Mutating a minibinder against Ectobacillus ComK

The target was the competence protein ComK from Ectobacillus.

Target sequence: MKLTEYQICEYTIAFLPYAHPLYQTKILDTRGVFYSERTCKQLLDDACIRTGASYQGKREAIKRLLHIQRNLPIPLCWKRNICPIPSTSPNKWDCIWYCYAHVREVQAHGKKTLLRFTNGEELLLDCSPYYTKQQLQRAARILTHFQLCST

Starting binder: MNEKLREIAESTEAVSELFEEFMRTGGSDAELERLMELLIDISKGADQVVHEIENNPEAFSAEEIAALREIRERLAEMYRELERRRRARQ

Predicted complex (target, then binder):
């Protein structure tokens, strides 16, 4: 029996909580929309483990190296710029994860943010455009740091 | 009990009865799809209660929180079985 489980990868655009009796996460992917029975945190931790460290381990390293304390972007692959970014606290029910490499544009939408991705998909974030731009800069800083250390 | 949670519990009991009748009789494809849609609607309501608990946990007892967990588990069980049945009919 083949078990097909979604794995965060370079094609992953965003993943977010989904209100459904079975599926807990909706995934926007360049290949289409996917659904998972695993939560966003479970998907992310699985991806972290595949890169050699738990989600908590990656968080601790980034906090100590770069002094980013809250709502940390999580680098999964420096070579392919795979770095999910949380829209708010990862413990909140409405936390959306968007992937650094796929963000094309950050637009103001009132006090909220409309993210436009490279494939034309859009997400409305319940946070300011300023905060969203800060989070993108944090992700870029994290990715650059680890890319330089690997040389 | 919180009024929304009571409504969700009542709806879950009602859909559970319809589910058990469907499983006993092997109802139509239309009944199958209707049950799956009803489960989704109830689950949306249950998620709203989860949101209320997260925003104001002092308004909910430990018993209410446990009841919601059991409701969500039961909804998932029923949906998974209906999905299995739908696949088998294809």
């Amino acid at each position: 029996m083949k078990l097909t489980e979604y794995q965060i990868c370079e094609y992953t655009i965003a993943f977010l909580p989904y209100a459904h009796p079975l599926y807990q996460t909706k995934i926007l992917d360049t290949r289409g929309v996917f659904y998972s029975e695993r939560t966003c945190k479970q998907l992310l931790d699985d991806a972290c483990i595949r890169t050699g460290a738990s989600y908590q381990g990656k968080r601790e390293a980034i906090k100590r190296l770069l002094h980013i304390q809250r709502n940390l972007p999580i680098p999964l692959c420096w070579k392919r710029n795979i770095c999910p970014i949380p829209s708010t606290s990862p413990n909140k029910w409405d936390c959306i994860w968007y992937c650094y490499a796929h963000v094309r544009e950050v637009q103001a939408h009132g006090k909220k943010t409309l993210l436009r991705f490279t494939n034309g998909e859009e997400l409305l974030l319940d946070c300011s455009p300023y905060y969203t731009k800060q989070q993108l800069q944090r992700a870029a800083r994290i990715l650059t740091h680890f890319q330089l250390c690997s040389t | 009990m919180n009024e929304k949670l009571r409504e969700i519990a009542e709806s879950t009991e009602a859909v559970s009865e319809l589910f058990e009748e469907f499983m006993r009789t092997g109802g139509s494809d239309a009944e199958l799809e209707r049950l799956m849609e009803l489960l989704i609607d109830i689950s949306k309501g249950a998620d709203q209660v989860v949101h209320e608990i997260e925003n104001n946990p002092e308004a909910f007892s430990a018993e209410e929180i446990a009841a919601l967990r059991e409701i969500r588990e039961r909804l998932a069980e029923m949906y998974r079985e209906l999905e299995r049945r739908r696949r088998a009919r294809q």

All structures and binding outcomes here were computed, not measured.

1. The first variant changed K to R at position 4, E to R at 73 and R to L at 80, and the predicted effect on binding was favorable. In helix 3, R80 had formed a salt bridge with target E37, whereas L80 packed against target L22, a plausible hydrophobic pairing. Positions 4 and 73 made no lasting contact. The pose also shifted, bringing binder D47 and Q48 against target W93, so no single mutation could be credited. This became the template, the best design so far.

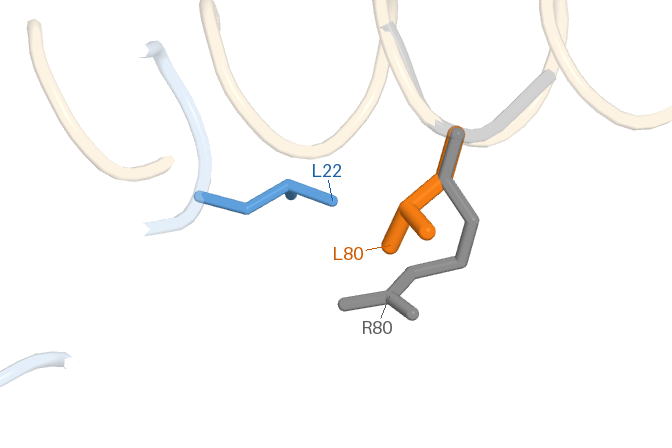
R to L at 80 beside target L22, with the old binder overlaid on the new pose (old side chain gray, new orange, target residues blue). Each close-up shows one of several predicted models, with close polar atoms joined by dashes; the description keeps to bonds found in a majority of the models.

2. With L to R at position 39, D to E at 47 and E to D at 54, the modeled complex was far weaker than the template's. No reliable pose emerged. In the template's helix 2, L39 grazed target P21, D47 lay against target Q24 and W93, and E54 hydrogen-bonded to target T39. The acid swaps kept their charge, so altered reach, or the new arginine, may have mattered.

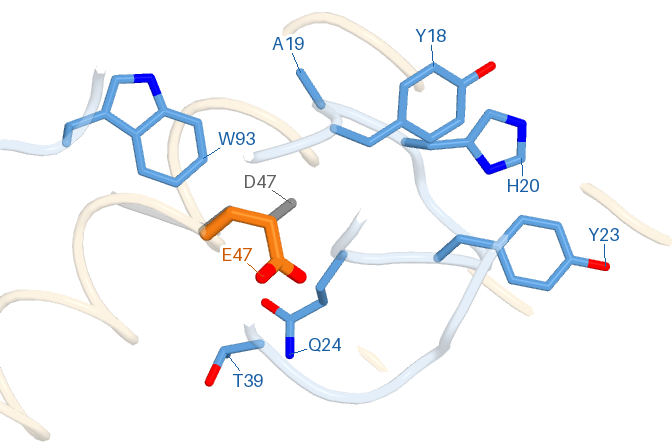
D to E at 47 overlaid on the template pose, near target A19, Q24 and W93.

3. S to A at position 43, N to D at 56 and R to A at 87 made the binder stickier in the model. A43 packed against target H20 and P21 just as serine had, and the other two positions stayed out of steady contact, so the contacts did not explain the gain. All three mutations entered the template.

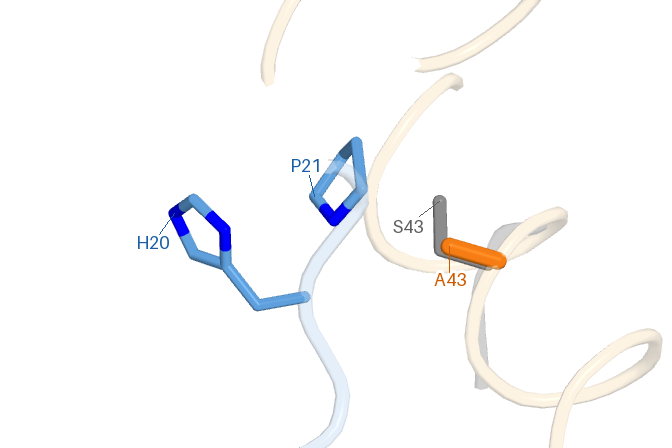
S to A at 43 beside target H20 and P21.

4. According to the prediction, A to V at position 76 made the binder much worse at holding the target. Alanine in helix 3 had only brushed target P21 and L22. Valine packed against L22, but binder Y79 lost that same residue, binder R72 lost its hydrogen bond to the P21 backbone, and binder D47 left target Q24. The extra bulk probably displaced useful neighboring contacts.

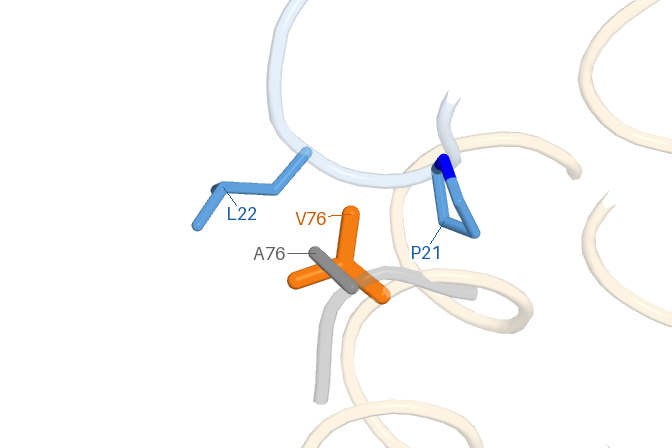
A to V at 76 beside target P21 and L22.

5. Modeling suggested that, with D to K at position 47, V to L at 50 and L to Y at 80, the binder lost much of its affinity. It had no dependable pose. The original residues had faced target Q24 (D47 and, lightly, V50) and L22 (L80). Each replacement was larger and one reversed a charge, so crowding or electrostatics could have been responsible.

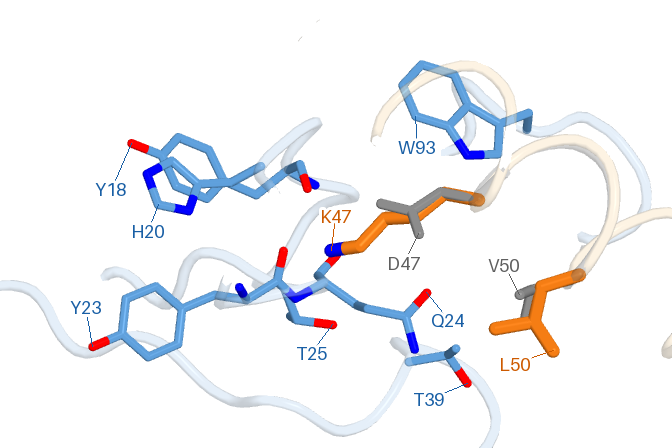
D to K at 47 and V to L at 50 overlaid on the template pose, near target Q24, T39 and W93.

6. N to Q at position 55, A to V at 76 and E to K at 83 left a much weaker predicted binder. The model could not place it confidently. N55 had hydrogen-bonded to target K41 and the N91 backbone, while A76 and E83 had skimmed target L22. Valine at 76 had already been costly alone, so the other mutations could not be judged.

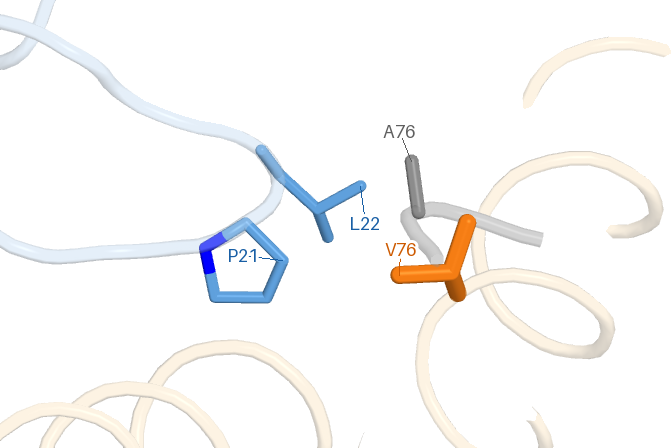
A to V at 76 near target P21 and L22.

7. For G to N at position 26, M to I at 36 and I to F at 40, the computed call was neutral. Only position 40 made steady contact, with phenylalanine reaching target H20 as well as the P21 that isoleucine had touched. Binder D47 and R72 lost contacts with target Q24 and P21, respectively, perhaps offsetting the added packing. The template stayed unchanged.

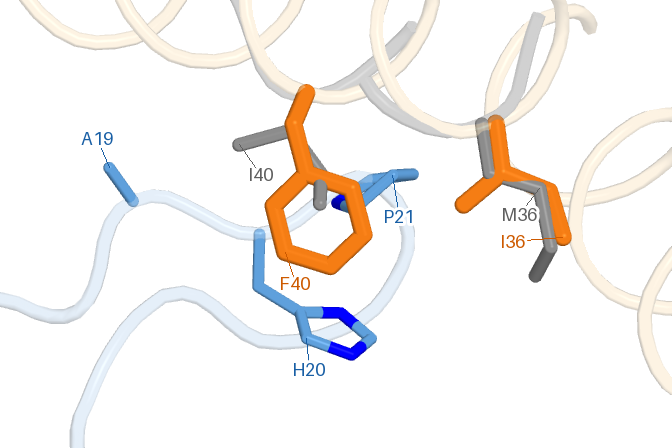
I to F at 40 and M to I at 36, with target A19, H20 and P21.

8. The variant with Q to L at position 48, H to G at 51 and E to H at 54 was predicted to bind far less tightly. H51 had packed along target N91, K92 and W93 and hydrogen-bonded to their backbone; glycine, lacking a side chain, only grazed W93. L48 lost glutamine's contact with W93, and H54 traded target T39 and K41 for W93 as the pose shifted. Losing this polar grip at the end of helix 2 was a likely cause.

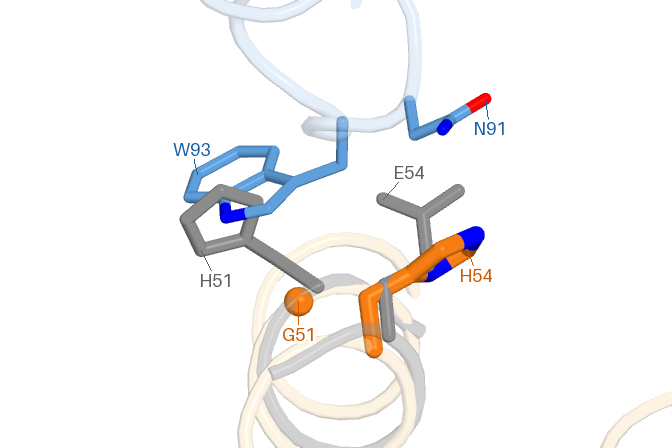
H to G at 51 and E to H at 54 near target N91 and W93, with the old binder overlaid on the new pose.

9. In the model, A to V at position 43, D to S at 47 and E to Y at 54 rendered the binder much less sticky. V43 kept alanine's contacts, and S47 gained a hydrogen bond to target Q24. Y54, however, packed against target K41 and Q42 without glutamate's hydrogen bond to target T39. That loss, and removing an acid from beside a lysine, may have contributed.

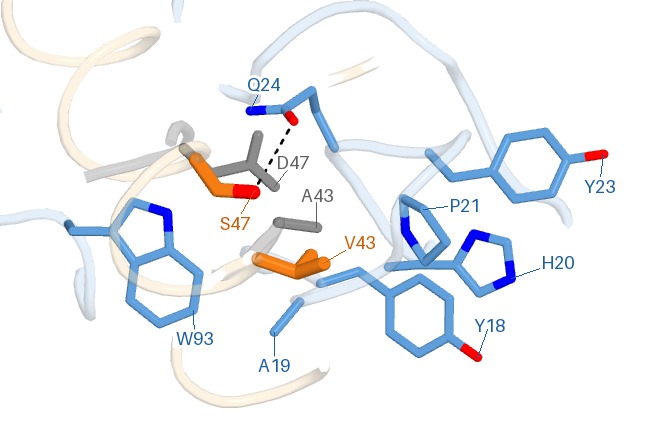
D to S at 47 and A to V at 43, with target H20, P21, Q24 and W93.

10. L to I at position 75, A to T at 76 and E to D at 83 made the binder far worse at holding the target, according to the prediction. No convincing pose remained, although the original residues had only skirted target P21 and L22. Threonine branches near the backbone like valine, so it may have crowded position 76 similarly.

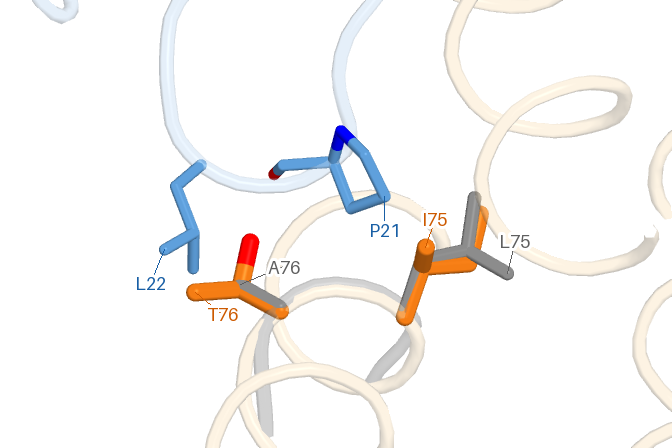
A to T at 76 and L to I at 75 overlaid on the template pose, beside target P21 and L22.

11. Upon Y to D at position 79, the binder suffered a large loss of modeled affinity. The tyrosine in helix 3 had covered target H20, P21 and L22, and with aspartate no reliable pose was found. A short, charged side chain presumably could not replace an aromatic ring on this largely nonpolar patch.

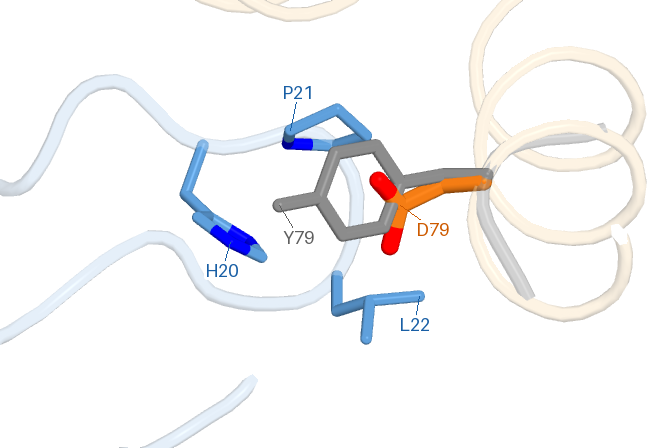
Y to D at 79 overlaid on the template pose, beside target H20, P21 and L22.

12. E to M at position 83 left the binder much weaker in the prediction. The pose became uncertain, even though glutamate had made only glancing contact with target L22. The contacts did not explain so large an effect.

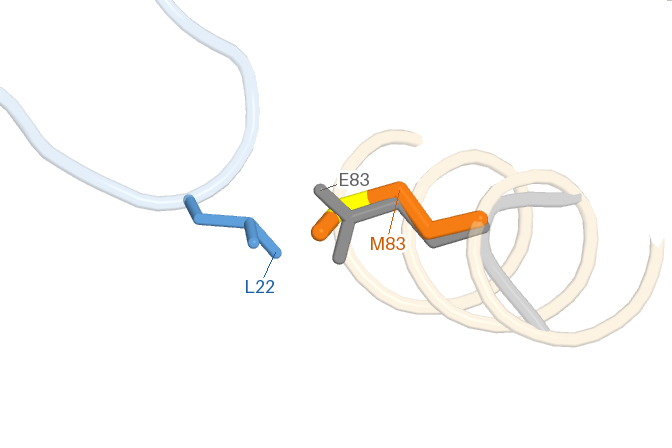
E to M at 83 overlaid on the template pose, beside target L22.

13. D to N at position 47 was evaluated next, and the predicted effect was favorable. Aspartate had simply rested against target Q24. Asparagine kept that packing and hydrogen-bonded to Q24 and to the backbone of target Y18, H20 and Y23. Its amide can donate as well as accept hydrogen bonds, unlike a carboxylate, which probably suited this loop. Binder H51 exchanged a backbone bond to target W93 for one to P90, and binder R72 lost its bond to target P21. This became the template.

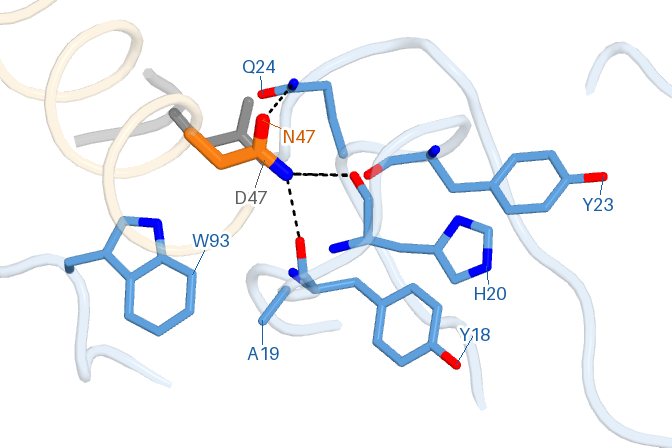
D to N at 47 among target Y18, H20, Y23 and Q24.

14. With H to T at position 51, E to R at 54 and L to Y at 75, the computed complex was far less tight. T51 only brushed target N91 and W93, losing histidine's backbone hydrogen bonds. R54 gave up target T39 and K41 for Q42, possibly repelled by the lysine. Y75 packed more fully against target P21 than leucine had, but evidently did not compensate.

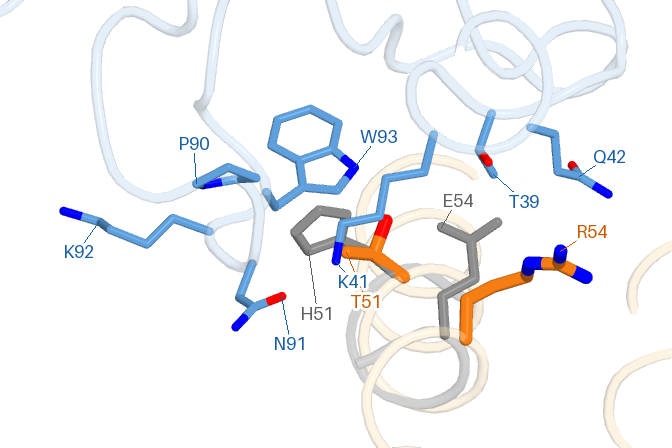
E to R at 54 and H to T at 51, near target T39, K41, N91 and W93.

15. A back to S at position 43 made the modeled binder neither more nor less sticky. Both residues packed against target H20 and P21, suggesting that either small side chain fitted and that alanine need not have driven the gain in variant 3. The template kept alanine.

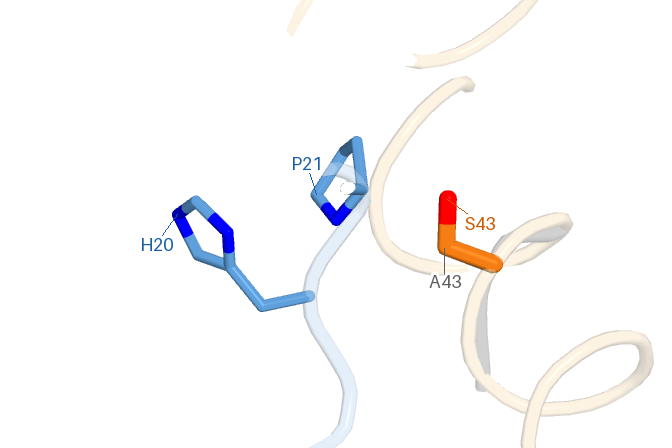
A to S at 43 beside target H20 and P21.

16. The prediction for A to P at position 43, N to L at 47 and A to M at 76 was a much poorer hold on the target. L47 touched target P17, A19, Q24 and W93 but could not form asparagine's hydrogen bonds. M76 packed against target L22 while binder Y79 and L80 lost it, echoing variant 4. P43 kept alanine's contacts, though proline may have strained helix 2.

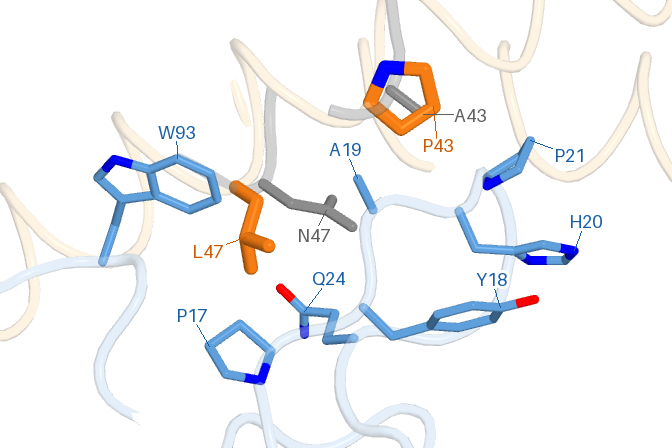
N to L at 47 and A to P at 43, with target A19, H20, P21, Q24 and W93.

17. Modeling suggested that, with K to Y at position 44, R to Q at 72 and L to M at 80, the binder roughly retained its affinity. Y44 kept lysine's contact with target A19 and added W93. Q72, like arginine, touched the target only lightly, and M80 preserved the hydrophobic packing against target L22. Binder N47 lost its packing against target Q24. These mutations were not kept.

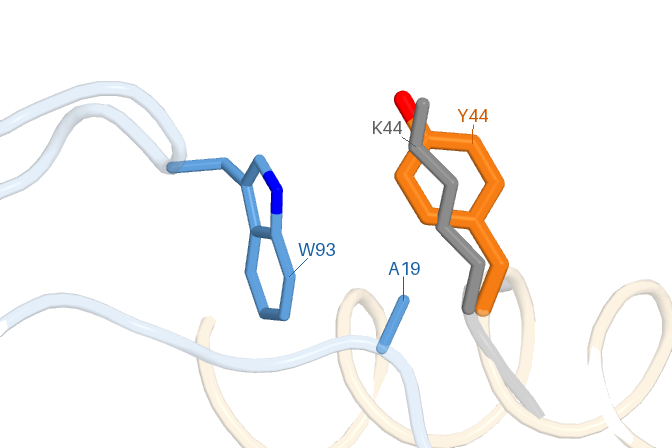
K to Y at 44 beside target A19 and W93.

The best design overall was variant 13, which combined the mutations from variants 1 and 3 with N47. It was predicted to bind far better than the start, with a confidently modeled interface.

Final binder: MNERLREIAESTEAVSELFEEFMRTGGSDAELERLMELLIDIAKGANQVVHEIENDPEAFSAEEIAALREIRRRLAEMYLELERRRAARQ

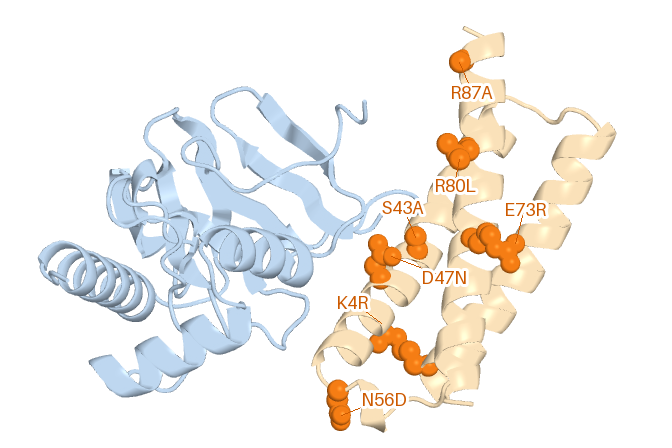
The final complex, with the target pale blue, the binder pale orange and side chains differing from the start as orange spheres.

Taken together, the predictions favored polar side chains along the later part of helix 2. The clearest case was asparagine at 47, bonding to target Q24 and the neighboring loop backbone. Binder H51 and N55 held the backbone around target N91, E54 engaged target T39 and K41, and Q48 lay against target W93. Every variant replacing one of these last four fared much worse, though always with other mutations present.

Around target H20, P21 and L22, the models favored aromatic Y79, a hydrophobic residue at 40 (isoleucine or phenylalanine) and at 80 (leucine or methionine), and small residues at 43 (alanine or serine) and 76 (alanine). They argued against extra bulk at 76, aspartate at 79 and replacing E83, although that last preference remained unexplained.